Client: The target is the putative Se/S carrier protein-like domain-containing protein from Treponema, possibly just one domain of it: MNNEYLITFHTHFQALTCMRILEKNGLVKNGSVVIKLIPVPREVSSSCGTAVRLNLKKDIVFDKNYFNEIERDEFFKLGEDGKYIPV

The starting nanobody, numbered sequentially along its chain, is: QVQLQESGGGLVQAGGSLRLSCAASGSISSADALGWYRQAPGKQRELVAVIISGSTEYADSVKGRFTISRDNAKNTVYLQMDSLRPEDTAVYYCNAEYFGEEYRHYWGQGTQVTVSS

In silico complex, binder last:
């Protein structure tokens, strides 16, 4: 199962800070979670034009609570129909 | 491997201007983020200005006074600093970040900016 999530932000600096924190995570370091700065997809609100995409291996569970201390806007999951759904 | 070297710092009177340069030893055209940060003694390093995906963002304290730009042909990032204030006194650092399969980031050694009243 392809587990893809998107994190949006209010500022570009928030997105950079999120990336810097995520780079220290062991699951990111070992390749179980692939992270990327991307332009916000068209279907998602674009007040800040930069988002973080996370691609998780099938056995990895997304833990929203990990992000409690990371400033961001919203979380989305890529649904089976190819649309991002708020989570 | 990218090496970053800042220049253009110095002593300047309040209200004056300086232009900082950051020369890179490798291409910056593929960098995901290019930025300037500063650190005053005893304080945390803070964002001054950053270029991400062709957009720019500035710290509120420098908006309207500072301008970040880049010249990919010269592998150089600039910070034009106008209307300088004593509170802008700090060591200014250039930063380049690359995201992908392996995160890479590079910092310069810093250049001192001192703004006297």
């Amino acid at each position: 199962m392809n587990n893809e999530y998107l994190i949006t932000f209010h500022t570009h600096f928030q997105a950079l800070t999120c990336m810097r924190i995520l780079e220290k995570n062991g699951l990111v370091k070992n390749g179980s979670v692939v992270i990327k700065l991307i332009p916000v997809p068209r279907e998602v609100s674009s007040s800040c034009g930069t988002a973080v995409r996370l691609n998780l291996k099938k056995d990895i569970v997304f833990d929203k609570n990990y992000f409690n201390e990371i400033e961001r806007d919203e979380f989305f999951k890529l649904g089976e129909d190819g649309k991002y759904i708020p989570v | 491997q990218v090496q970053l070297q800042e220049s253009g710092g110095g002593l300047v009177q309040a209200g004056g201007s300086l232009r900082l340069s950051c020369a890179a030893s490798g291409s910056i055209s593929s960098a995901d983020a290019l930025g300037w940060y500063r650190q005053a003694p005893g304080k945390q390093r803070e964002l001054v200005a950053v270029i991400i995906s062709g957009s720019t963002e500035y710290a509120d304290s420098v908006k309207g006074r500072f301008t970040i730009s880049r010249d990919n042909a010269k592998n150089t990032v600039y910070l034009q600093m106008d209307s300088l204030r004593p509170e802008d006194t700090a060591v200014y650092y250039c930063n380049a970040e690359y995201f992908g399969e392996e995160y890479r980031h590079y910092w310069g050694q810093g250049t001192q900016v001192t703004v006297s009243s």

Consultant: All structures and binding changes here are computed predictions, not measurements.

Client: The starting nanobody has no reliable pose, so its residues have no assignable contacts. Would E57Y, in CDR2, tighten or loosen the grip on the target?

Consultant: Loosen it, by prediction. Trading an acid for an aromatic ring leaves the pose unresolved, so contacts cannot say why.

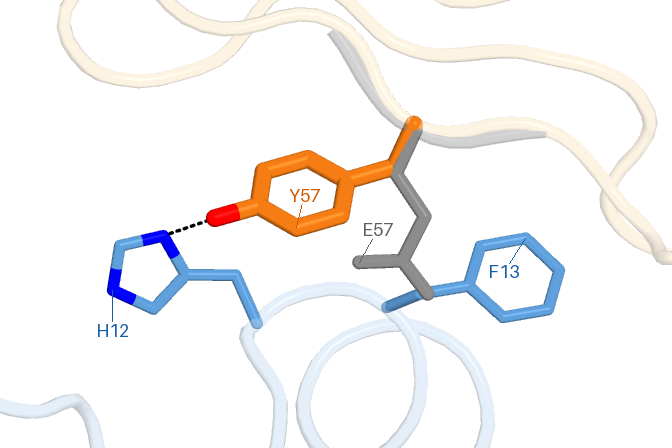
E57Y near target H12 and F13, with the old binder overlaid on the new pose; old side chains are gray, new ones orange and target residues blue. Each close-up shows one of several predicted models, with close polar atoms joined by dashes; a bond that most other predictions lack is treated as absent in the text.

Client: Describe the change in predicted affinity from E97Q/Y103L, both in CDR3.

Consultant: It falls. The mutant gives up a charge and a ring, and still finds no dependable placement.

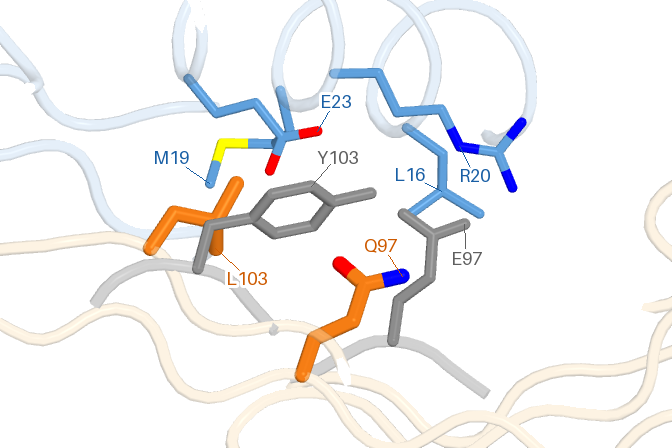
E97Q/Y103L with target L16, M19, R20 and E23.

Client: Is S55G/E97P, spanning CDR2 and CDR3, a downgrade from the starting baseline?

Consultant: Yes, a predicted downgrade. Glycine frees the backbone and proline restricts it, but without a trustworthy pose the cause stays open.

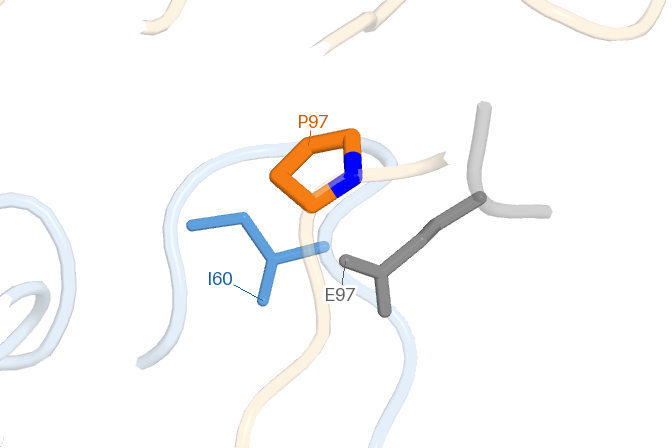
E97P near target I60, with the old binder overlaid on the new pose.

Client: Is N95K/F99L, in CDR3, likely to harm binding?

Consultant: Yes, it is predicted to. The pose remains uncertain, and the starting sequence stays the baseline.

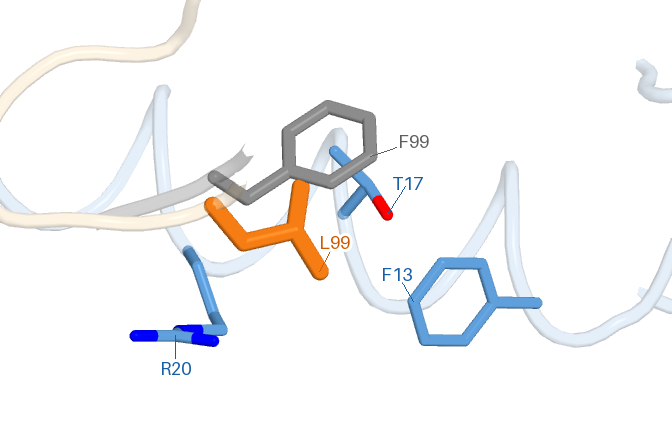
F99L near target F13, T17 and R20, with the old binder overlaid on the new pose.

Client: Would A33I/R104E, in CDR1 and CDR3, tighten or loosen the grip?

Consultant: Tighten it, the prediction says, and a credible pose appears. I33 rests against L16 on a target helix, while E104 makes no lasting contact. The larger hydrophobic side chain may supply an anchor, though the charge reversal could also matter. This becomes the baseline.

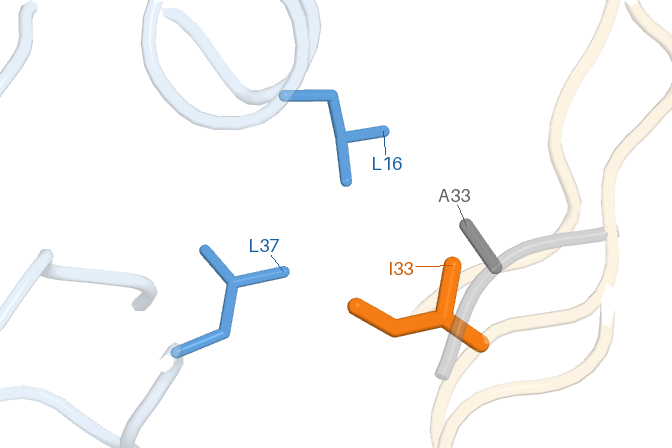
A33I with target L16 and L37.

Client: Binder E57 now lies against target H12 and F13, hydrogen-bonding to the F13 backbone. Binder E102 grazes target K36, and Y103 leans on target M19. What does E57L/E102S/Y103P do to predicted affinity?

Consultant: It falls sharply, and the pose dissolves. Leucine's side chain cannot make that hydrogen bond, and proline removes a ring while constraining CDR3. Either could contribute.

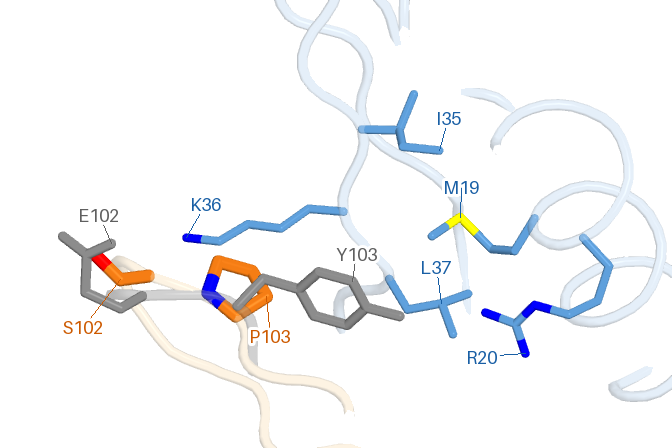
E102S and Y103P overlaid on the baseline pose, with target M19, R20, I35, K36 and L37.

Client: Binder Y58 brushes target F13, and the G100 backbone hydrogen-bonds to target K36. Is Y58I/G100V a downgrade?

Consultant: Yes, a large predicted downgrade, with no reliable pose. The loop may need glycine's flexibility, but the swaps cannot be separated.

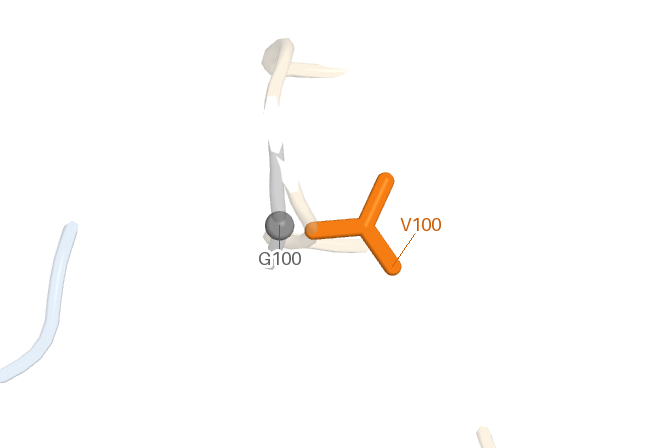
G100V overlaid on the baseline pose, with no target residue close enough to show.

Client: In CDR2, I52 sits against target H12 and T50. Is I52R likely to be harmful?

Consultant: No, it is predicted to be strongly beneficial. R52 keeps the H12 contact and hydrogen-bonds to T50, suggesting that this polar spot rewards a hydrogen-bonding partner. Binder E57 also gains contact with target T11, and E97 with target L16 and L37, though G100 loses its bond to K36. This is the new baseline.

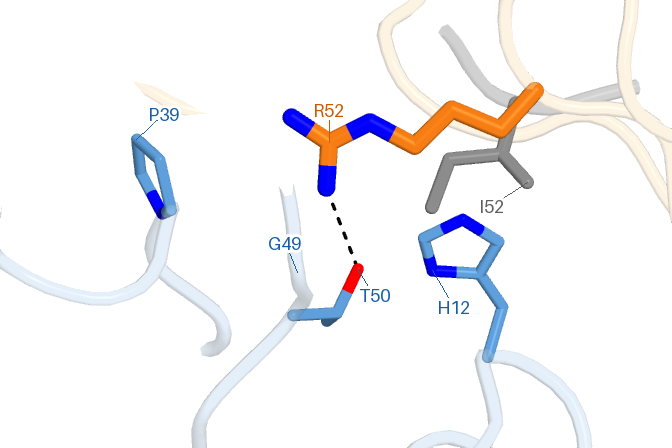
I52R with target H12, P39, G49 and T50.

Client: Alongside those R52 contacts, binder Y58 skims target F13, and F99 covers target strand residues L37, I38 and P39. Would R52H/Y58A/F99H tighten or loosen the grip?

Consultant: Loosen it greatly, by prediction, leaving no dependable pose. A polar histidine may suit that hydrophobic strand poorly, but the other swaps could share the blame.

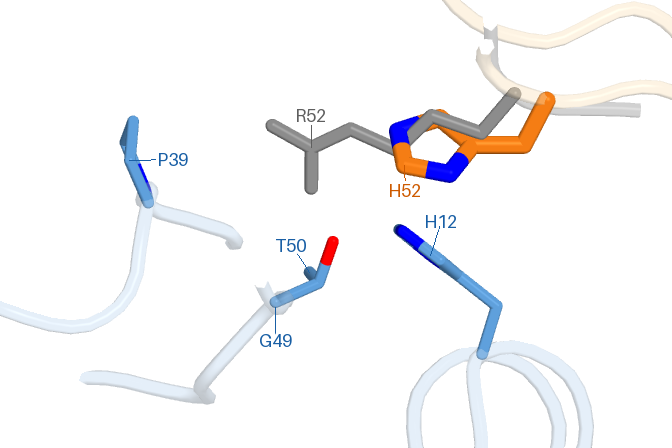
R52H with target H12, P39, G49 and T50.

Client: Binder Y58 and N95 only graze target F13 and R20, respectively. Describe the predicted change for Y58R/N95L.

Consultant: Predicted affinity falls steeply. Both replacements keep the same faint contacts, so those do not explain the loss.

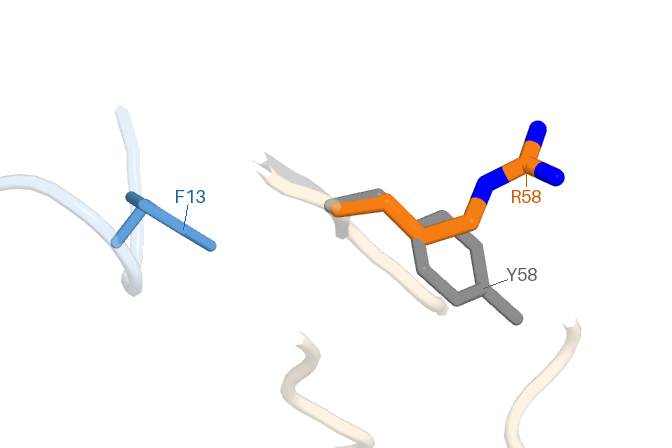
Y58R with target F13.

Client: Binder I33 rests on target L16, S55 brushes target H12, and F99 covers target L37 through P39. Is I33H/S55T/F99W a downgrade?

Consultant: Yes, a severe one in the prediction, and the pose becomes unreliable. Histidine may match L16 poorly, and tryptophan may be too bulky for the strand.

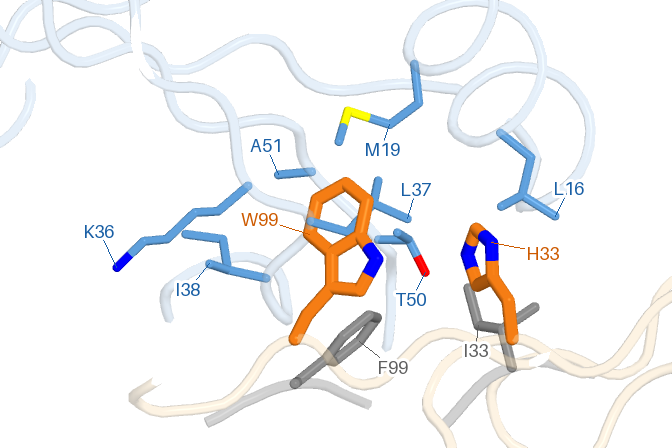
I33H and F99W overlaid on the baseline pose, with target residues including L16, L37, I38 and T50.

Client: Binder R52 engages target H12 and T50. E97 touches target L16 and L37 and forms a salt bridge with target R20, while H105 skims target E23. Is R52V/E97I/H105E likely to be harmful?

Consultant: Yes, the predicted effect is harmful. V52 keeps H12 but loses the T50 bond, and I97 only grazes its neighbors. E105 takes over the R20 salt bridge, but sits near the like-charged E23. Binder Q44 and N95 gain contacts with target K24 and R20, while V50, E101 and Y103 lose theirs with target F13, K36 and M19. The losses apparently outweigh the gains.

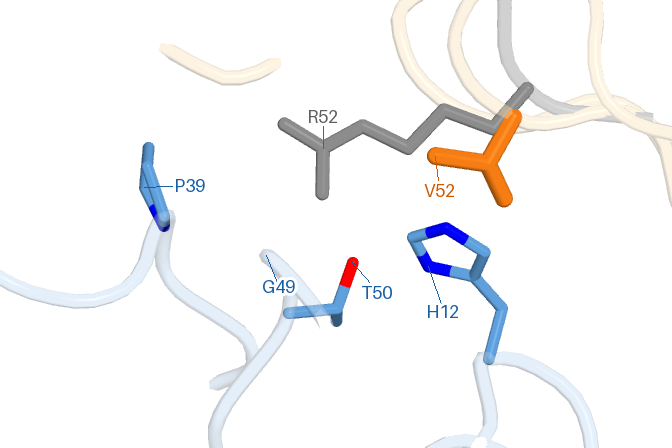
R52V with target H12, P39, G49 and T50.

Client: Binder I33 and E97 both touch target L16, with E97 also reaching L37 and R20. Would I33N/E97I tighten or loosen the grip?

Consultant: It is expected to loosen considerably, with no credible pose. The mutant puts a polar group where a hydrophobic contact is and removes the acid facing R20, both plausible costs.

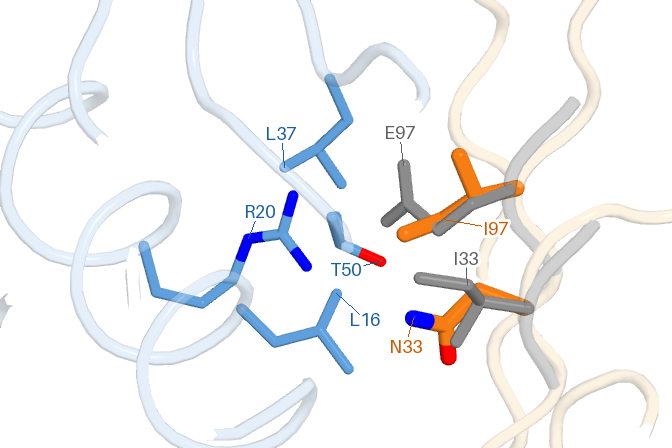
I33N/E97I overlaid on the baseline pose, with target L16, R20, L37 and T50.

Client: Binder R52 still meets target H12 and T50, and H105 lightly touches target E23. How does R52L/H105Q change predicted affinity?

Consultant: It drops heavily, and the placement becomes uncertain. Leucine offers no side-chain hydrogen bond, which fits a preference for polarity at 52, though H105Q may contribute.

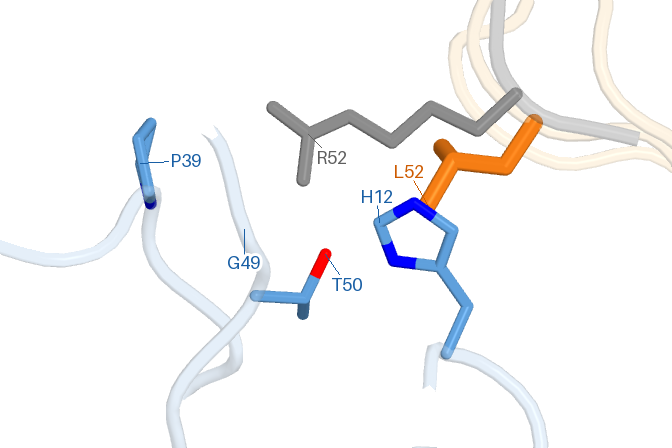
R52L with target H12, P39, G49 and T50.

Client: Binder R52 contacts target H12 and T50, S55 grazes H12, and F99 lies along target L37, I38 and P39. Is R52H/S55K/F99L a downgrade?

Consultant: No, a predicted upgrade, and the new baseline. H52 both touches and hydrogen-bonds to H12, while K55 has no persistent contact. L99 keeps the strand contacts and adds target T50. Binder G100 gains a backbone-to-backbone hydrogen bond with L37, and I33 reaches H12, though E57 loses target T11.

The smaller leucine may let CDR3 settle closer to the strand, but no swap is isolated. R52H and F99L each appear in earlier losing mutants, so context evidently matters.

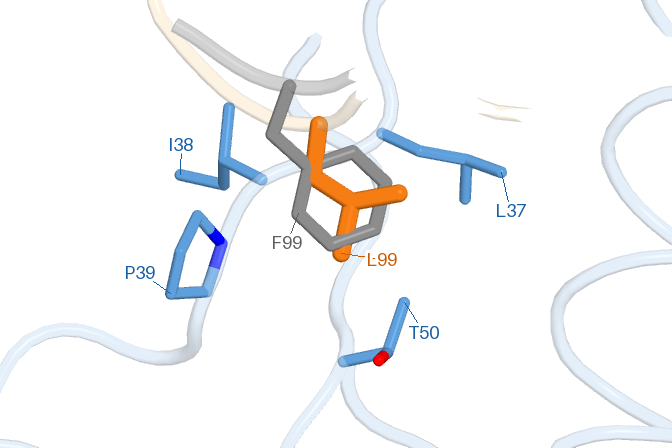
F99L with target L37, I38, P39 and T50.

Client: Binder L99 nestles against target L37, I38, P39 and T50. Is L99W likely to be harmful?

Consultant: Yes, it is predicted to be very harmful. W99 loses I38, and the bond between G100 and L37 disappears. Binder I33 also loses target H12, and E97 loses target L16. The large ring probably pushes the loop out of place.

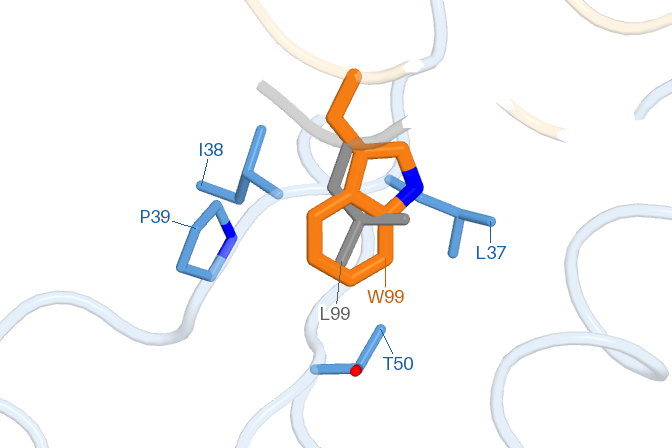
L99W with target L37, I38, P39 and T50.

Client: Which design is best overall, and what does this target want?

Consultant: The best carries A33I/I52H/S55K/F99L/R104E, with a confident modelled interface and far better predicted binding than the start: QVQLQESGGGLVQAGGSLRLSCAASGSISSADILGWYRQAPGKQRELVAVIHSGKTEYADSVKGRFTISRDNAKNTVYLQMDSLRPEDTAVYYCNAEYLGEEYEHYWGQGTQVTVSS

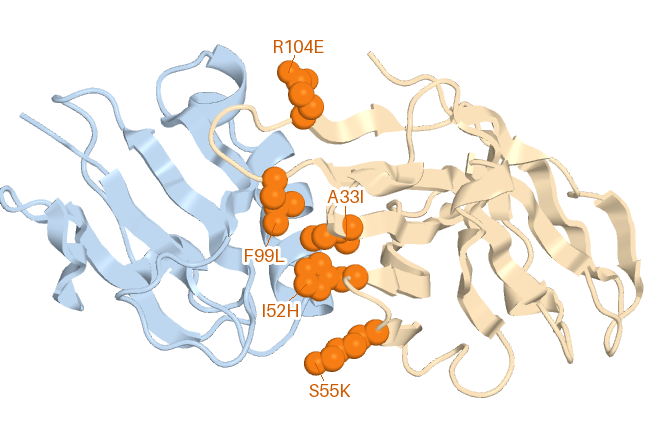
The final complex, with the target pale blue, the binder pale orange and side chains that differ from the start as orange spheres.

Consultant: The predictions favor hydrophobic cover for the target's helical F13 and L16, supplied by binder I33, L47, V50 and A59. Beside that patch, target H12 takes hydrogen bonds from binder H52 and E57. Position 52 appears to prefer a polar partner, either arginine or, in suitable company, histidine.

Along the target strand, they favor a moderately sized hydrophobic residue at binder 99, a glycine at 100 bonding to the L37 backbone, and Y103 against target M19, K36 and L37. Acids meet the target's positive charges: binder E97 pairs with R20, and E101 with K36 and R53. Binder Y37, H105 and W107 also surround R20, while Q44 hydrogen-bonds to target K24.

They disfavor tryptophan at binder 99 most directly. Combined swaps also caution against polar residues at 33, aliphatic ones at 52, losing the acid at 97, and replacing E57 or Y58.